# Designing an antibody against ribosome-binding factor A

Target, ribosome-binding factor A from Thermodesulfatator (possibly a single domain): MKGHRDRRMADFIQEEISQIIREEISDPAFKEMITISRVEVSPDLKHARVYYQVHGGEEAEALVAQGFKRASSYIRRLIAKRLYTKFVPEIDFIPDKRTEEEARLEELFARIRHE

Starting antibody Fv, numbered sequentially along each chain: VH: EVQLQQSGPELVKPGASVKMSCKASGYDFADHDMHWVKQKPGQGLEWIGYIHVFFDEIKYNEKFKGKATLTSDKSSSTAYMELSSLTSEDSAVYYCARLRRSDYWGQGTLVTVSA VL: DIVMTQSPATLSVTPGDRVSLSCRASQSIRDYLHWYRQKSHESPRLLIKYANTLVSGIPSRFSGSGSGSDFTLSINSVEPEDVGVYYCQNKLSSPLTFGSGTKLEIK

All structures here are computer models, and every binding outcome is a prediction drawn from them, not a measurement.

## Trial 1

What does heavy-chain H52F + light-chain S94D do to the starting design?

Prediction: The pair is predicted to improve binding and becomes the running best. In CDR-H2, F52 rests against target Y74 as histidine did, and its less polar ring may suit that aromatic neighbor better. Position 94 in CDR-L3 has no lasting target contact before or after, and heavy-chain D31 loses its packing with target L78. Neither change can be credited alone.

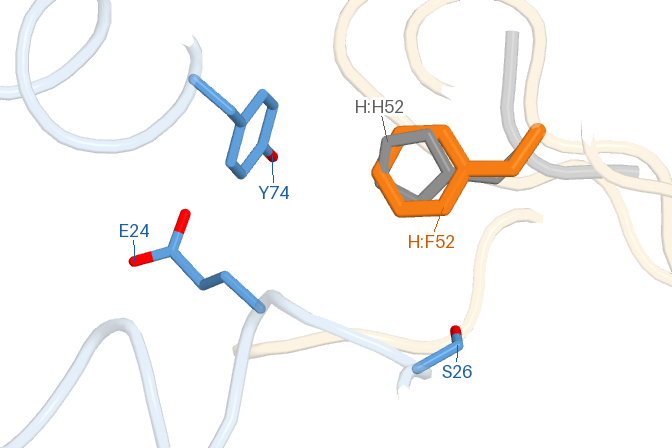
Heavy-chain H52F is shown with the old side chain in gray, the new one in orange, and target E24, S26 and Y74 in blue. Dashes in these pictures mark polar contacts in a single prediction; the description keeps to bonds found in a majority of the models.

## Trial 2

How does light-chain I29V compare with the running best?

Prediction: It ranks about level and is not kept. Neither side chain at this CDR-L1 position engages the target consistently, so trimming a methyl group probably matters little.

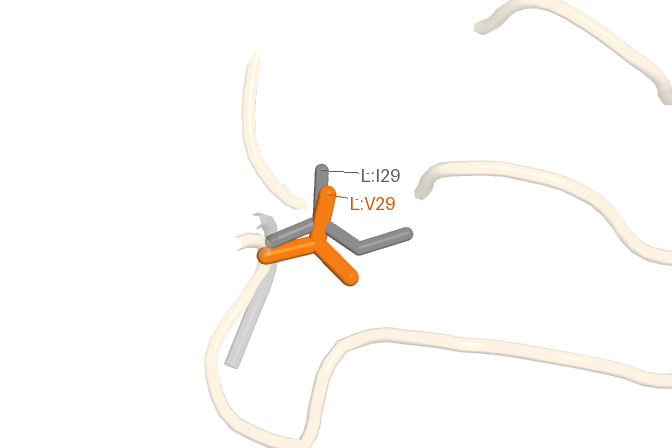
Light-chain I29V is shown, with no target residue near enough to draw.

## Trial 3

What follows from heavy-chain D28G?

Prediction: The change is predicted to impair binding and is dropped. In CDR-H1, D28 forms salt bridges with R77 and K81 on a target helix. Glycine has no side chain to meet these positive charges, which likely explains the loss.

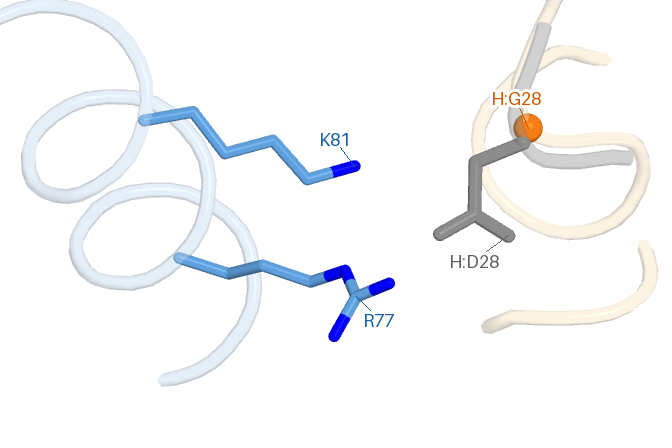
Heavy-chain D28G is shown beside target R77 and K81.

## Trial 4

How does heavy-chain D28S + light-chain K49R + light-chain K91E fare?

Prediction: The ranking hardly moves, and the running best stays. Heavy-chain S28 only grazes target R77 and K81. Light-chain framework R49 preserves the salt bridge to target E23, while E91 in CDR-L3 keeps a backbone hydrogen bond to target K31 and adds a salt bridge with it.

Elsewhere, heavy-chain R100 stops packing against target E24 and sits near the like charge of target K31, and heavy-chain R101 loses its salt bridge to target E16. The new charge pair may offset these losses.

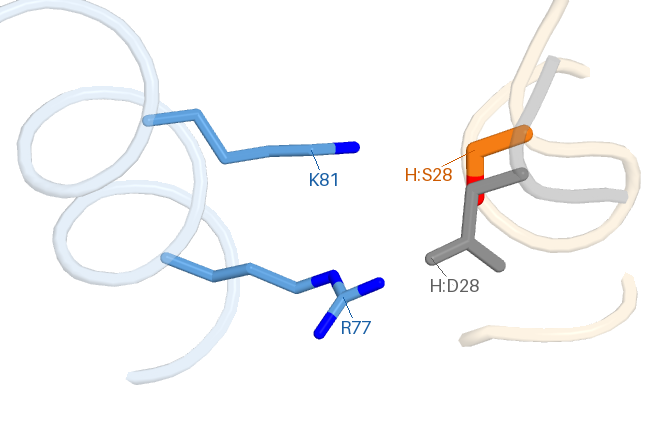
Heavy-chain D28S is shown beside target R77 and K81.

## Trial 5

What is the effect of heavy-chain D33T + F54W?

Prediction: Expected binding is much the same, so neither change is kept. T33 in CDR-H1 gives up the aspartate's hydrogen bond to target S26. In CDR-H2, the larger W54 still covers target Y74 and R77 and also reaches S73, while heavy-chain R100 gains packing with target E23. The gains and the loss may cancel, or each may be minor.

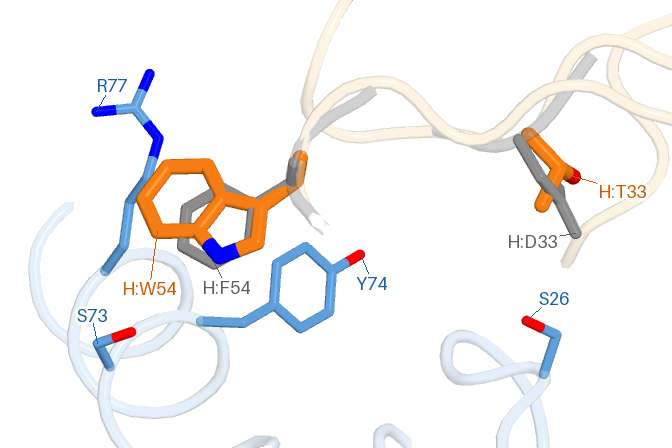
Heavy-chain F54W and D33T are shown with target S26, S73, Y74 and R77.

## Trial 6

Where does heavy-chain D33A + R100G + S102I rank?

Prediction: It ranks higher, and all three changes join the running best. Heavy-chain D33 and R100 lose their hydrogen bonds to target S26. In CDR-H3, G100 merely brushes target E23 and E24, whereas arginine packed against E24. Position 102 makes no persistent target contact either way.

The contacts do not explain the gain. Smaller residues might relieve crowding or the cost of burying charges, but no change is tested alone.

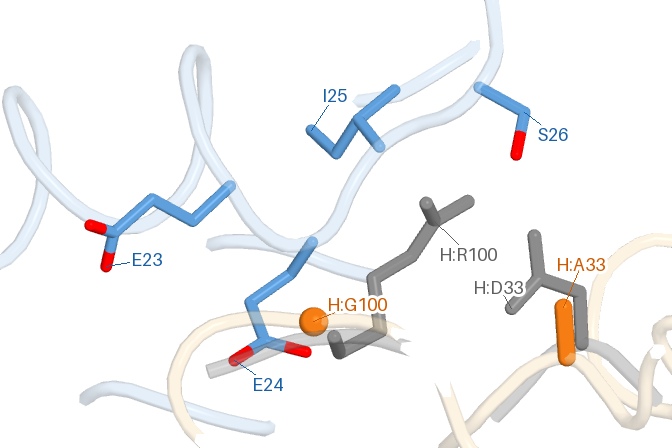
Heavy-chain R100G and D33A are shown with target E23, E24, I25 and S26.

## Trial 7

What happens with heavy-chain F54I?

Prediction: This change is predicted to impair binding severely and is discarded. In the running best, F54 lies against target S73, Y74 and R77, but isoleucine reaches only Y74. Since tryptophan was tolerated in trial 5, this helical surface seems to call for a broad aromatic ring, with hydrophobicity alone falling short.

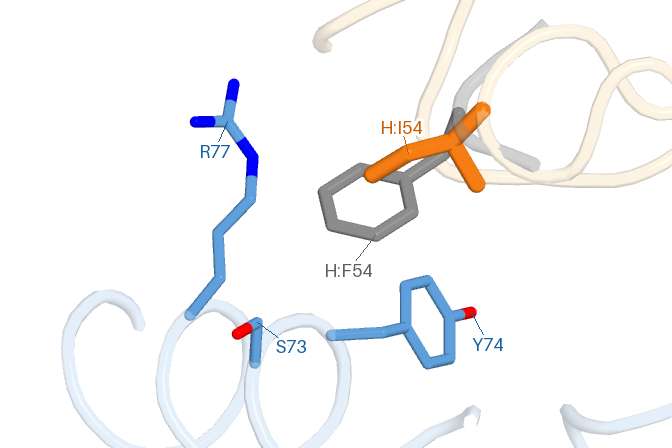
Heavy-chain F54I is shown beside target S73, Y74 and R77.

## Trial 8

How does heavy-chain D28E + R101N compare?

Prediction: The pair ranks lower and is set aside. E28 retains the negative charge yet scarcely meets target R77 and K81, suggesting that side-chain length matters too.

In CDR-H3, N101 packs against target Q19 and E23 and keeps a backbone hydrogen bond to E24. It escapes the nearby positive charge of target R82, but loses arginine's salt bridge to target E16 and hydrogen bond to Q19. Either change could account for the decline.

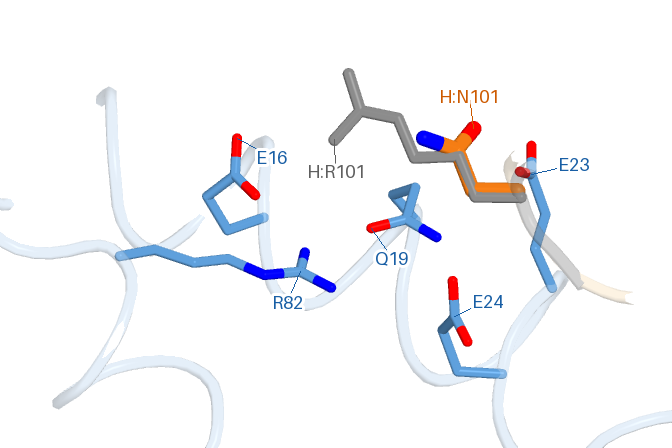
Heavy-chain R101N is shown with target E16, Q19, E23, E24 and R82.

## Trial 9

What comes of heavy-chain G100T + D103N?

Prediction: Modeled binding is essentially unchanged, and the running best stands. T100 restores packing against target E24, while position 103 in CDR-H3 has no regular target contact in either form. Filling the space at 100 appears to offer little.

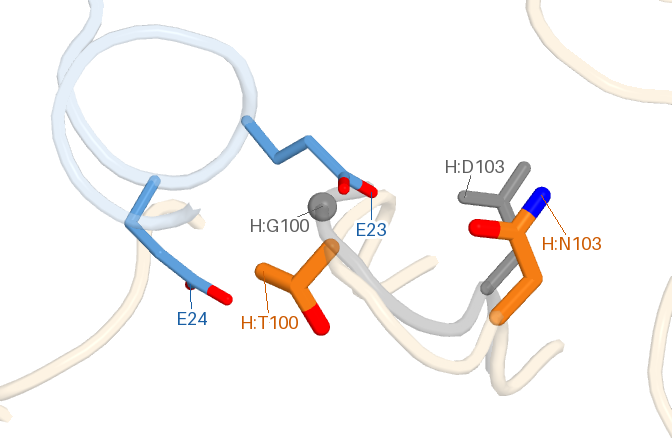
Heavy-chain G100T and D103N are shown with target E23 and E24.

## Trial 10

How does heavy-chain F52V + light-chain L92Y fare?

Prediction: It ranks far lower and is not kept. The variant cannot be placed reliably on the target, so its contacts are unknown. Valine removes the ring that lay against target Y74, and tyrosine adds bulk in CDR-L3 where leucine only skimmed target K31. Either could disturb the fit.

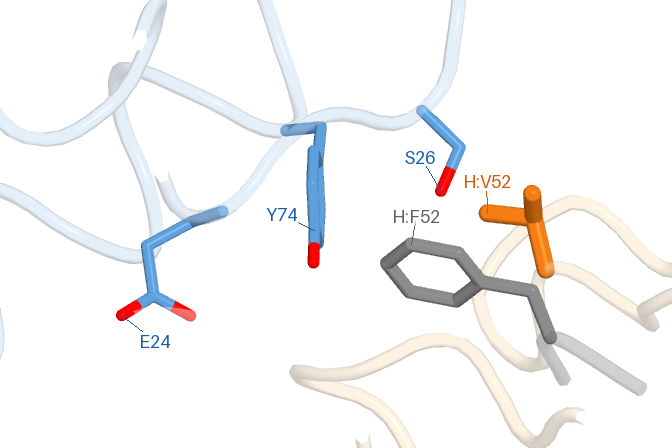
Heavy-chain F52V is shown with target E24, S26 and Y74.

## Trial 11

What does heavy-chain F55T + light-chain Y50R do?

Prediction: A steep fall in predicted binding rules out the pair, and the model yields no trustworthy arrangement of the complex. In the running best, heavy-chain F55 in CDR-H2 packs against target A71 and Y74. Light-chain Y50 in CDR-L2 lies against target R22 and E23 and hydrogen-bonds to the R22 backbone. Losing either ring could be costly, and the new arginine might also repel target R22.

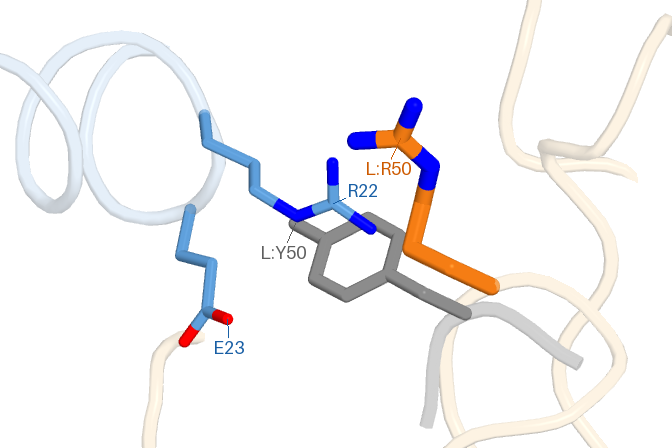
Light-chain Y50R is shown beside target R22 and E23.

## Trial 12

What is the effect of heavy-chain E57T?

Prediction: It is predicted to improve binding and is carried into the running best. Neither residue at this CDR-H2 position holds a contact with the target, but nearby heavy-chain F55 now also packs against target I25. The benefit may be indirect, through a better seating of the loop.

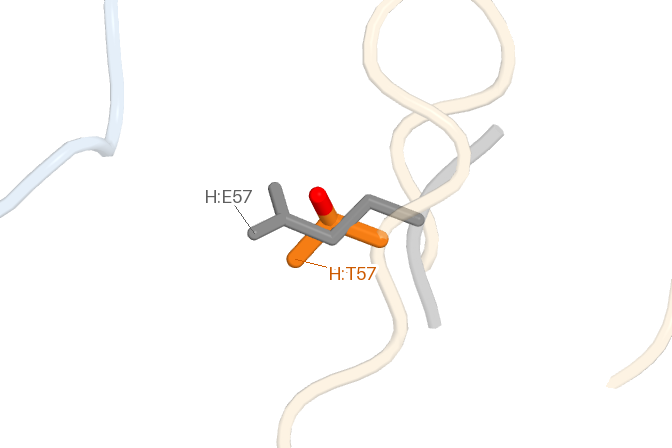
Heavy-chain E57T is shown, with no target residue near enough to draw.

## Trial 13

Where does heavy-chain D31W rank?

Prediction: It ranks much lower and is dropped, with no dependable model of how it would sit. In CDR-H1, D31 forms salt bridges with target R77 and K81, packs against R77 and makes a backbone hydrogen bond to target Y74. Tryptophan removes the complementary charge and may be too bulky for the site.

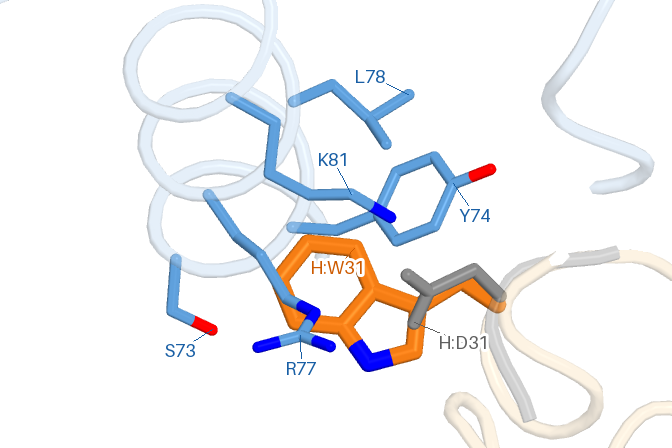
Heavy-chain D31W is laid onto the earlier design's pose, with target S73, Y74, R77, L78 and K81.

## Trial 14

What follows from heavy-chain D28N + light-chain R30K + light-chain K91Q?

Prediction: Together they are predicted to impair binding sharply, so the running best remains. Uncharged heavy-chain N28 gives up the salt bridges to target R77 and K81. Light-chain K30 in CDR-L1 and Q91 preserve the hydrogen bonds to target K31, but K30 loses arginine's packing with target M33.

Heavy-chain F55 also leaves target I25, and heavy-chain R101 loses salt bridges it has by now formed with target E23 and E24. The damage thus seems to spread beyond the changed positions.

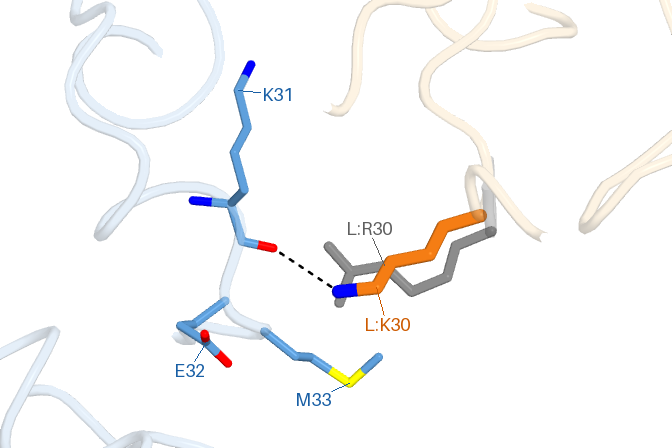
Light-chain R30K is shown with target K31, E32 and M33.

## Trial 15

How does heavy-chain D28N + A33K + Y50L compare?

Prediction: This variant ranks far below the running best and is not kept. N28 again makes only glancing contact with target R77 and K81. K33 gains a hydrogen bond to target S26, but L50 in CDR-H2 largely loses tyrosine's packing there.

Heavy-chain F55 again parts from target I25, and heavy-chain R101 loses its salt bridges to target E23 and E24, though it gains a backbone hydrogen bond to E24. D28N is shared with trial 14, making it a plausible but unproven cause.

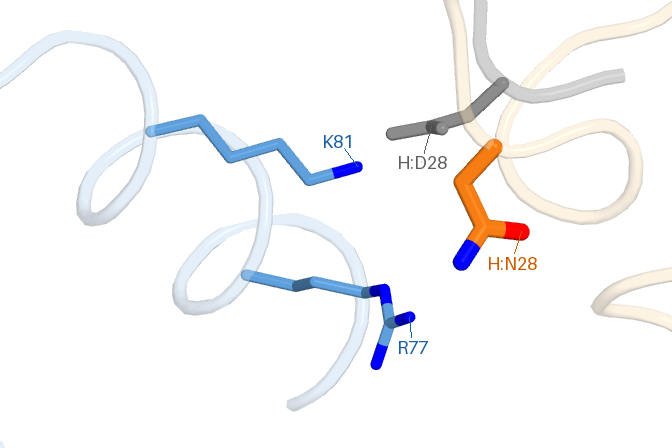
Heavy-chain D28N is shown beside target R77 and K81.

## The overall best design

The design from trial 12 is the overall best, ranking far above the start with a confidently modeled interface. It carries heavy-chain D33A + H52F + E57T + R100G + S102I and light-chain S94D.

Final sequence: VH: EVQLQQSGPELVKPGASVKMSCKASGYDFADHAMHWVKQKPGQGLEWIGYIFVFFDTIKYNEKFKGKATLTSDKSSSTAYMELSSLTSEDSAVYYCARLGRIDYWGQGTLVTVSA VL: DIVMTQSPATLSVTPGDRVSLSCRASQSIRDYLHWYRQKSHESPRLLIKYANTLVSGIPSRFSGSGSGSDFTLSINSVEPEDVGVYYCQNKLSDPLTFGSGTKLEIK

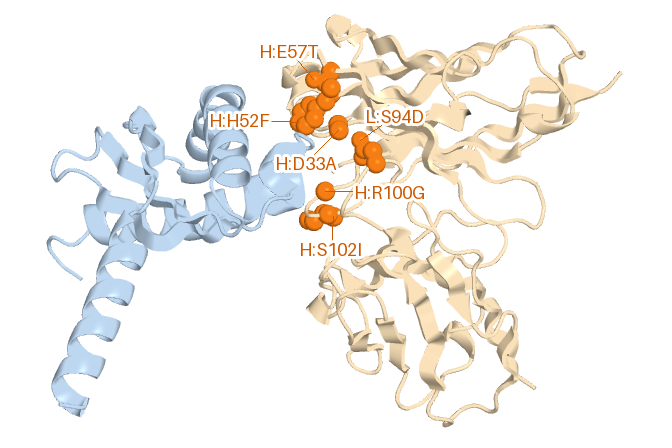
The final complex is shown with the target in pale blue, the binder in pale orange, and side chains that differ from the start as orange spheres.

## What this target wants from a binder

The predictions favor aspartates at heavy-chain 28 and 31, facing target R77 and K81, and aromatic rings at heavy-chain 52, 54 and 55 around target Y74. The evidence is clearest at 28, 31 and 54, each changed on its own.

The best model also sets heavy-chain R101 against target E16, E23 and E24, and heavy-chain Y50 against target S26. Light-chain D31, K49 and Y50 meet target R22 and E23, while light-chain R30, Y32 and K91 hold target K31. These roles are less certain, since none is tested alone.

Threonine is favored over glutamate at heavy-chain 57, and small residues suit heavy-chain 33 and 100, at least alongside I102. Hydrogen bonds to target S26 appear dispensable. The predictions argue against removing the CDR-H1 negative charges, trading interface rings for smaller nonaromatic side chains, or assuming that an added contact means a better design.